Editing a nanobody against a Nudix hydrolase domain-containing protein

Our target is a Nudix hydrolase domain-containing protein, represented by this sequence: MVKRFALGWVLSSVPQDDDPQAWIMVRNSQRGWELPGGWVEDGERPEEAALRELFEETGLLGRATHVHSDFFENGDLVRIVVGDEPSPIGWESSDHAIVEVGWCLEIPELQDWEESEIQRAIDHDWSVSEPLSSSS

Our starting nanobody is: QVQLVESGGGLVQAGGSLRLSCAASGINFDDYVMAWYRQDPGKQRALVARINVGGTTDYDDSVKGRFTISRDNAKNTVHLQMNSLKPEDTAVYYCNARFKYPDLEYWGQGTQVTVSS

None of these binders has been made or tested, so every structure and every effect on binding is a prediction.

We begin by evaluating N28R, R50Y and D103N together, numbering each chain sequentially. This binder is predicted to bind far more weakly than the starting design, our incumbent. In the incumbent, Asn28 in CDR1 hydrogen-bonds to the target's Glu73, Arg50 in CDR2 rests against the target's Gln111, and Asp103 in CDR3 forms a salt bridge with the target's Arg31. The variant has no reliable placement on the target. Neutralizing Asp103 may be costly, but we cannot separate the three edits.

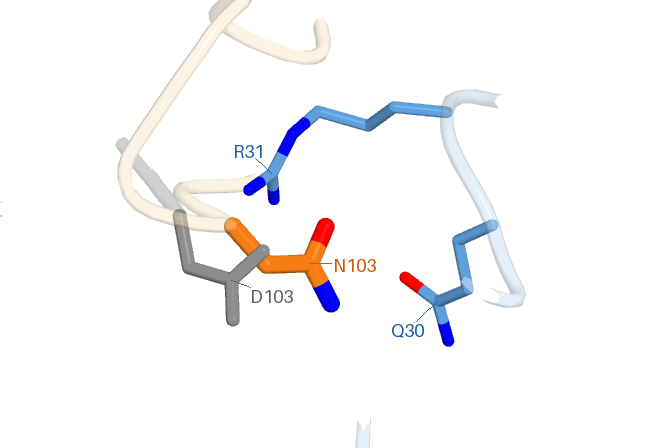
D103N near target Gln30 and Arg31, with the variant laid onto the earlier design's pose, the old side chain gray, the new one orange and target residues blue. These views use one predicted model apiece and draw its polar contacts as dashes; a bond that most other predictions lack is treated as absent in the text.

The F99H variant shows much poorer predicted binding. The binder's Phe99, in CDR3, lies against the target's Phe5 and Trp39, and with histidine the binding mode becomes uncertain. Histidine keeps a ring, but a smaller, more polar one, which probably suits this aromatic patch less well.

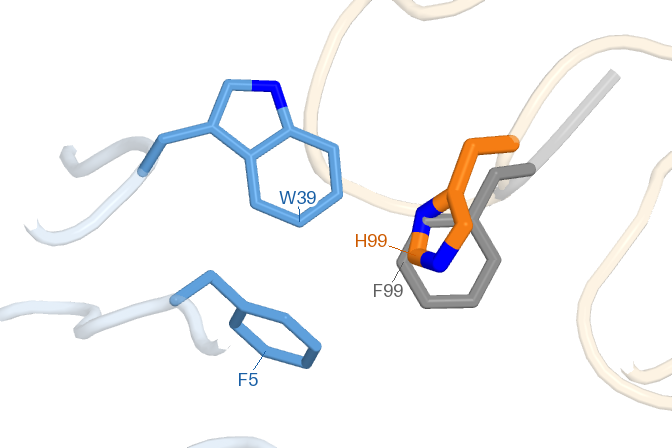
F99H beside the target's Phe5 and Trp39.

Introduce D31T, G54Q and Y101F, and what you get is a steep decline in predicted binding, with no dependable pose. Threonine removes a negative charge near the target's Glu73, which sounds helpful. But the binder also gives up Gly54, whose backbone hydrogen-bonds to target Glu114, and the hydroxyl of Tyr101, a residue that hydrogen-bonds to target Glu117. Either change could outweigh that relief.

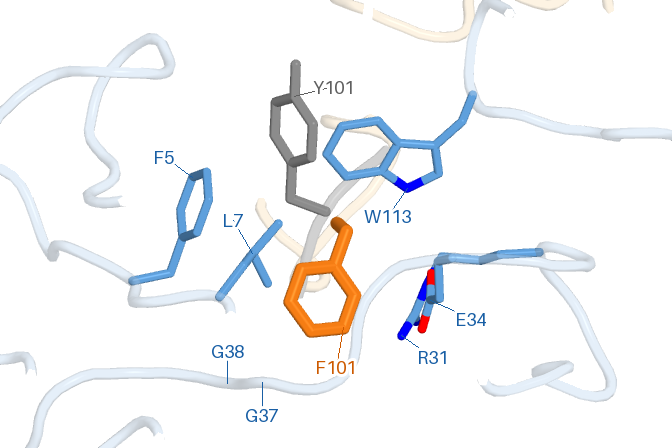
Y101F among target residues including Phe5, Arg31 and Trp113.

K100L seems to diminish predicted affinity sharply. The binder's Lys100, in CDR3, forms a salt bridge with the target's Glu117 and a backbone hydrogen bond with its Trp113. We cannot place the leucine variant with confidence. Leucine has the same backbone groups but no charge, so the missing salt bridge is the natural suspect.

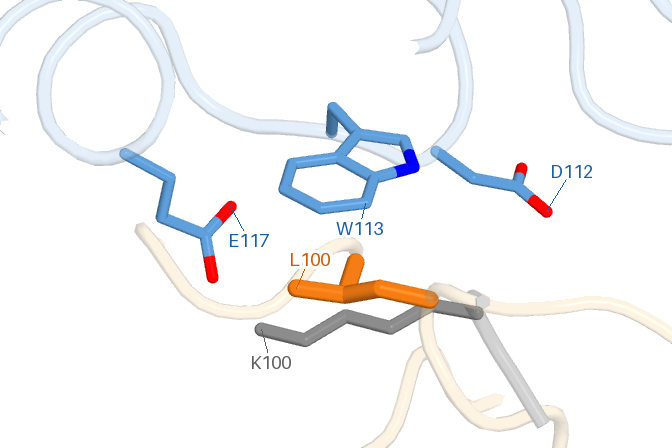
K100L with the target's Asp112, Trp113 and Glu117.

What Y101I does to predicted binding is weaken it. The binder's Tyr101 nestles among the target's Phe5, Phe72 and Trp113 while hydrogen-bonding to Glu117. With isoleucine, no clear arrangement emerges. A short, branched side chain offers neither a broad ring nor a polar tip, and this site probably uses both.

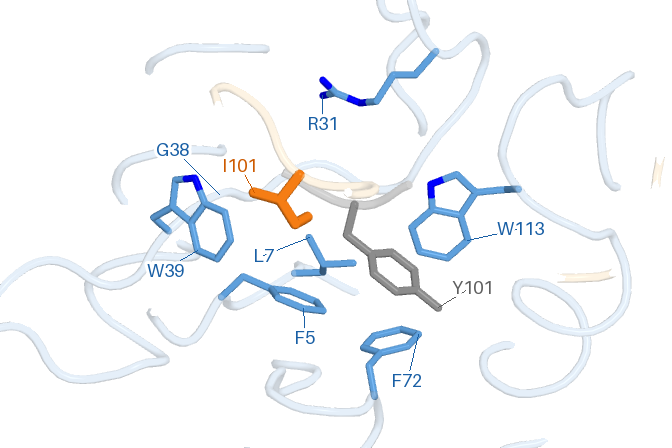
Y101I amid target residues including Phe5, Phe72 and Trp113.

Next we evaluate N52D. This binder is expected to bind much more weakly than the incumbent. Its pose is unresolved, whereas the original Asn52, in CDR2, hydrogen-bonds to the backbone of target Gln111 and touches target Asp112. Aspartate is nearly the same shape, but it cannot donate that bond, and its charge is likely unwelcome beside the target's Asp112 and Glu114.

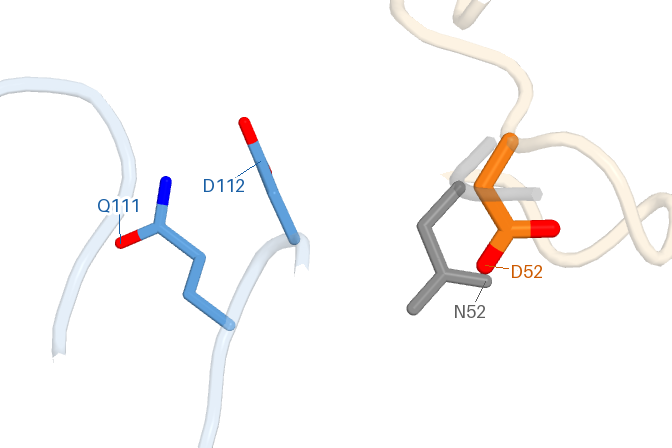
N52D next to the target's Gln111 and Asp112.

The variant with G54R, R98G and P102G shows far poorer computed binding. In the incumbent, Gly54 meets target Glu114, Arg98 grazes target Gln30, Arg31 and Asp112, and Pro102 sits against target Phe5, Gly38 and Trp39. The variant gives no trustworthy contacts to compare. The new glycines may leave CDR3 too flexible, though the bulky arginine in CDR2 could also contribute.

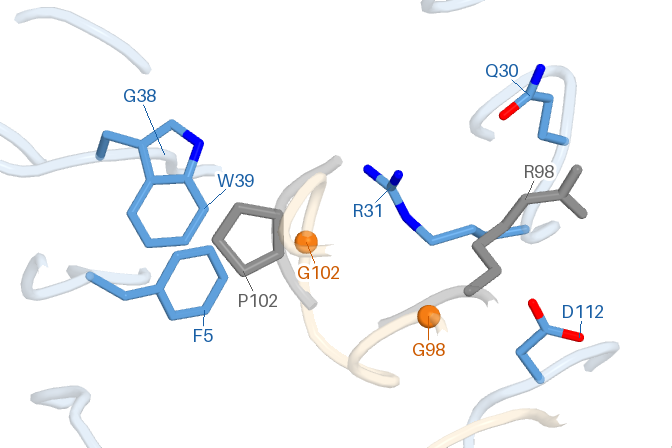
P102G and R98G with target residues including Arg31, Trp39 and Asp112.

Introduce L104S and what you get is a decline in modelled binding. The binder's Leu104, in CDR3, leans on the target's Trp39, while serine only brushes it. The likely lesson is that this tryptophan favors a nonpolar partner long enough to cover part of its ring.

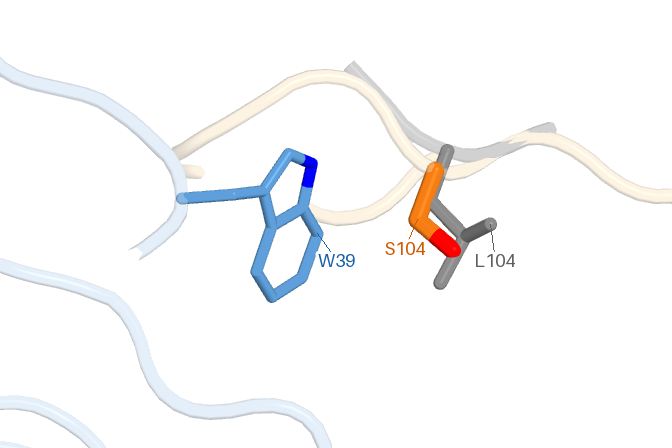
L104S beside the target's Trp39.

Together, N28R, V33F and Y101L seem to diminish predicted affinity greatly. They replace the binder's hydrogen-bonding partner for target Glu73, its small valine against target Asp112, and its tyrosine among the target's aromatic rings. No convincing complex results. Leucine may share isoleucine's shortcomings at position 101, but the larger side chains in CDR1 could be just as troublesome.

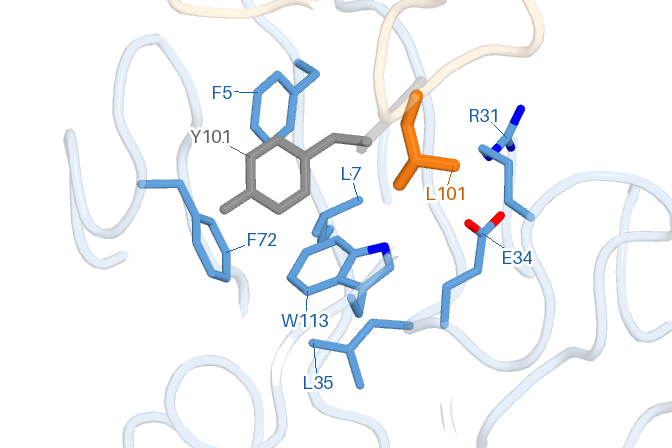
Y101L among target residues including Phe5, Phe72 and Trp113.

What F99R does to computed binding is weaken it severely, leaving the nanobody's position in doubt. Arginine can stack on aromatic rings such as the target's Phe5 and Trp39, yet here it does not stand in for phenylalanine. Taken with histidine, this suggests that the patch prefers a nonpolar ring.

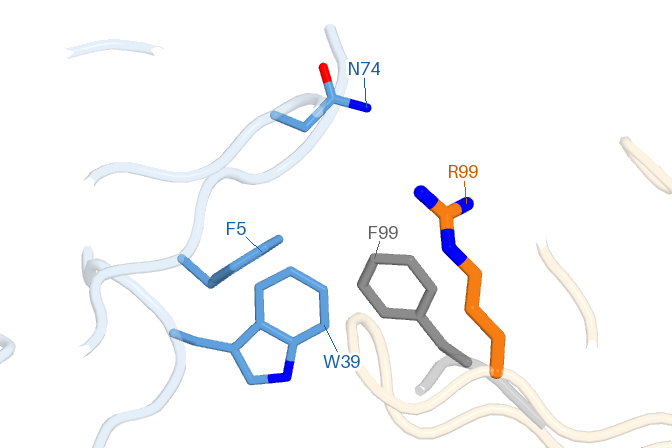
F99R with the target's Phe5, Trp39 and Asn74.

Now we evaluate R50T. This binder is predicted to bind more weakly than the incumbent. The binder's Arg50 reaches the target's Gln111, while the threonine version cannot be positioned reliably. Threonine may be too short, and it also removes a positive charge near an acidic stretch of the target.

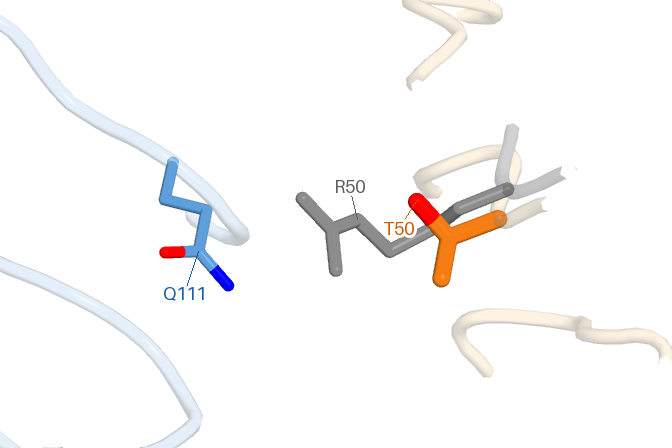
R50T near the target's Gln111.

The variant with R98K, F99Y and K100G shows much poorer predicted binding, and no well-defined pose. Lysine preserves the charge at binder position 98, but tyrosine adds a hydroxyl to the ring facing target Phe5 and Trp39, and glycine removes the side chain that pairs with target Glu117. That last loss echoes K100L, although it is not isolated here.

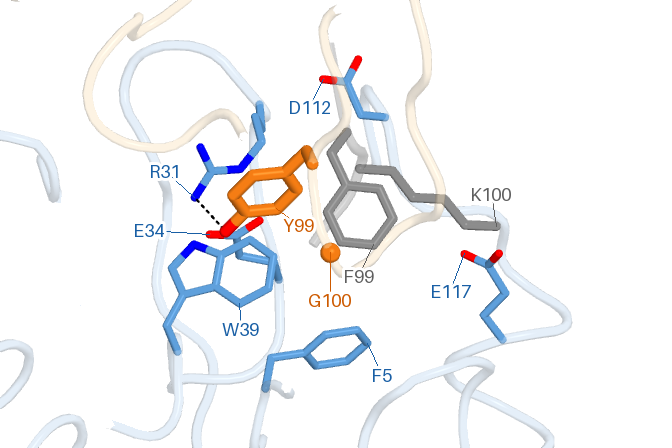
F99Y and K100G with target residues including Phe5, Trp39 and Glu117.

Introduce N28H, V33Y and R98K, and what you get is a large drop in expected binding. These edits alter the binder's contact with target Glu73, its fit against target Asp112, and its glancing approach to target Gln30 and Arg31. The new contacts are uncertain. As with V33F, a ring may be too bulky at position 33, but neither ring is tried alone.

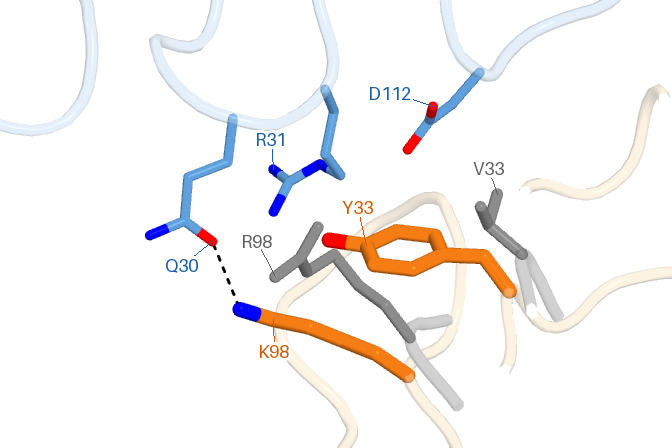
V33Y and R98K near the target's Gln30, Arg31 and Asp112.

P102N seems to enhance predicted affinity, and this variant replaces the starting design as the incumbent. Asparagine keeps proline's contact with the target's Gly38 and Trp39 but lets go of Phe5. Nearby, the binder's Lys100 now settles against target Asp112 and Trp113, while backbone hydrogen bonds from binder Tyr101 to target Arg31 and from binder Asp103 to target Trp39 disappear. Perhaps releasing proline's constraint lets CDR3 fit better overall, even at the price of those bonds.

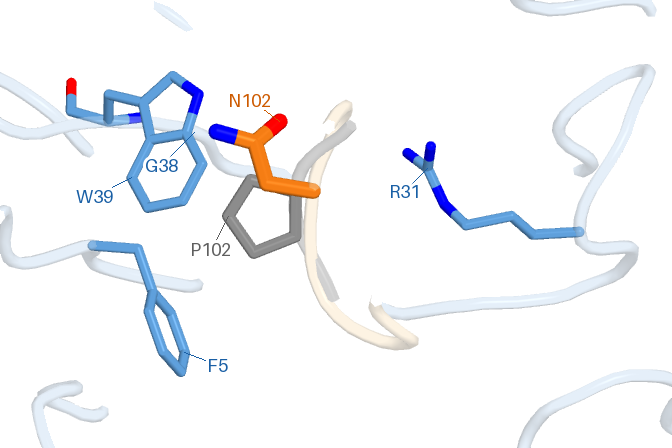
P102N with the target's Phe5, Arg31, Gly38 and Trp39.

What N52R, T56I and K100R do to modelled binding is strengthen it, so all three join P102N in the incumbent. Just before these edits, the binder's Asn52 hydrogen-bonds to target Glu114. Arg52 forms a salt bridge there, lies against target Asp112, and hydrogen-bonds to the backbones of target Gln111 and Trp113. The binder's Arg100 retains the salt bridge to target Glu117, and its Ile56, like the threonine before it, makes no lasting contact.

Elsewhere, binder Val53 gains contact with target Glu114, and binder Arg98 loses a salt bridge it had acquired with target Asp112. A long, positive donor at position 52 makes sense on this acidic loop, especially given N52D, but the credit belongs to the group.

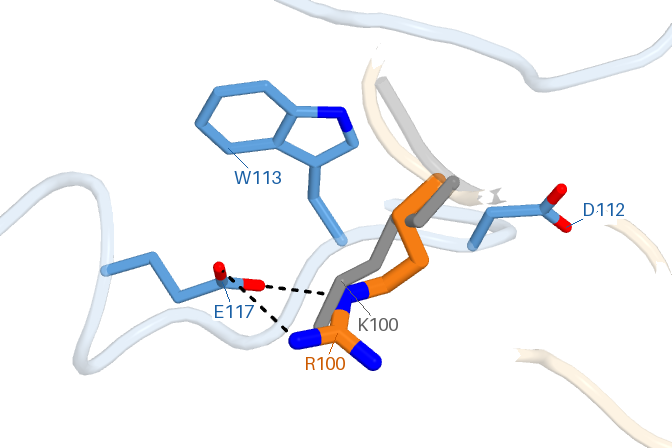
K100R beside the target's Asp112, Trp113 and Glu117.

We then evaluate V33A, R100G and L104E. This binder is predicted to bind far more weakly than the incumbent, and it finds no reliable pose. Alanine offers less surface to target Asp112, glycine cannot pair with target Glu117, and glutamate puts a charge where leucine covered target Trp39. Earlier single edits make positions 100 and 104 both plausible causes.

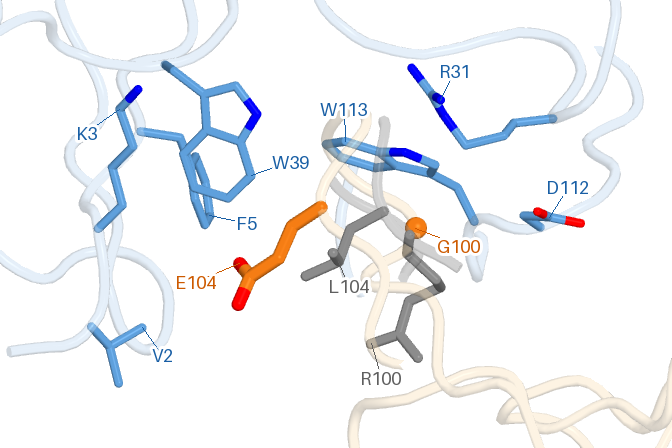
R100G and L104E with target residues including Trp39, Asp112 and Trp113.

The D58N variant shows better predicted binding and becomes the incumbent. Neither aspartate nor asparagine at this CDR2 position touches the target consistently. Instead, the binder's Arg50 gains a salt bridge with target Asp112 and a hydrogen bond to the backbone of target Gln111, and its Arg52 gains one to the backbone of target Leu110. Removing a negative charge from the binder may free these arginines to engage the target.

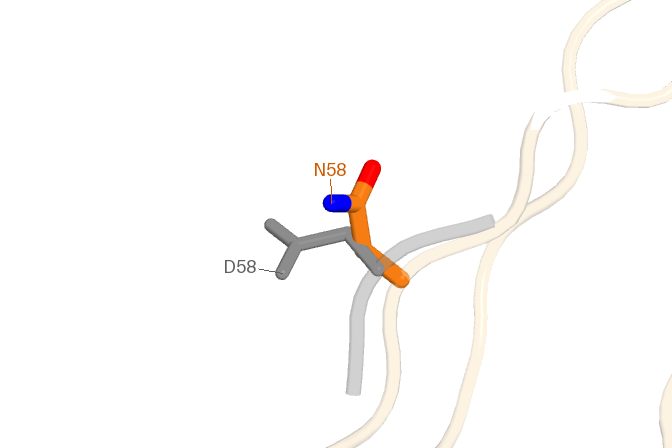
D58N, with no target residue close enough to be drawn.

Introduce Y101W and what you get is a steep decline in computed binding, so the incumbent stays. Tryptophan still touches the target's Phe5, Phe72 and Trp113 and still hydrogen-bonds to Glu117, so the local contacts do not explain the result. Farther away, binder Asn28 stops resting against target Glu73, and binder Arg50 and Arg52 lose their bonds to the backbones of target Gln111 and Leu110, respectively. The larger ring may nudge the whole nanobody out of position.

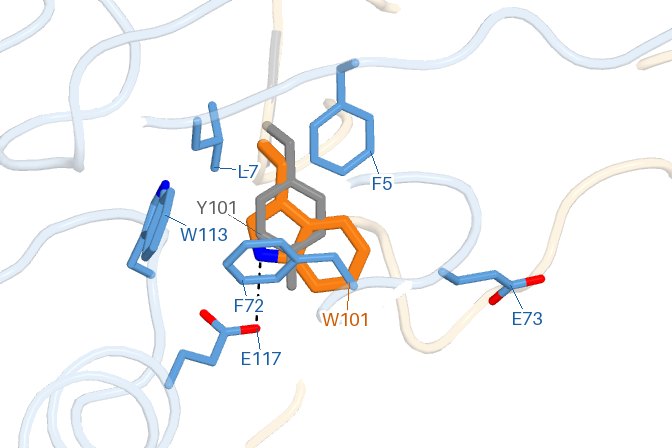
Y101W among target residues including Phe5, Phe72, Trp113 and Glu117.

The best design overall therefore carries N52R, T56I, D58N, K100R and P102N. It is predicted to bind far better than the start, with a confidently modelled interface. Its sequence is: QVQLVESGGGLVQAGGSLRLSCAASGINFDDYVMAWYRQDPGKQRALVARIRVGGITNYDDSVKGRFTISRDNAKNTVHLQMNSLKPEDTAVYYCNARFRYNDLEYWGQGTQVTVSS

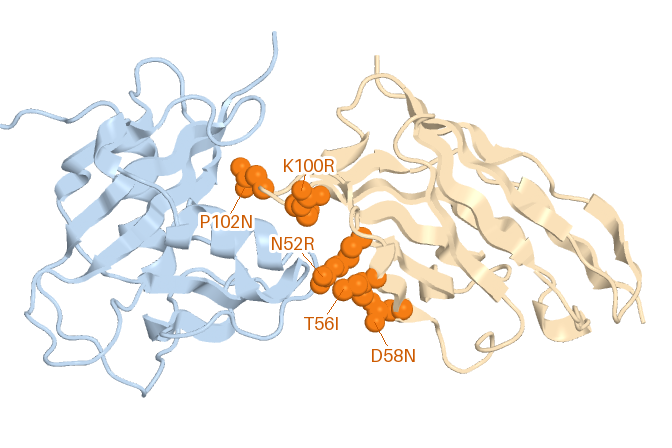
The whole final complex, with the target pale blue, the binder pale orange and side chains that differ from the start as orange spheres.

So what does this target want from a binder? On its aromatic surface, the predictions favor a closely fitted CDR3: phenylalanine at 99 against target Phe5 and Trp39, leucine at 104 against that same tryptophan, and tyrosine at 101 among target Phe5, Phe72 and Trp113, bonding to Glu117. They prefer asparagine to proline at 102. The binder's Asp103 keeps its salt bridge with target Arg31, although no variant tests it alone.

Along the target's acidic stretch from Asp112 to Glu117, the predictions favor long, positive side chains that can also donate hydrogen bonds. The best design has arginines at 50, 52 and 100, paired respectively with target Asp112, with Glu114 and Glu115, and with Glu117, while neutral asparagine at 58 appears to help indirectly.

The same predictions advise against aspartate at binder positions 52 and 58, against losing the positive side chain at 50 or 100, and against polar replacements at 99 or 104. At 101 they favor keeping tyrosine over either a smaller aliphatic side chain or a larger ring.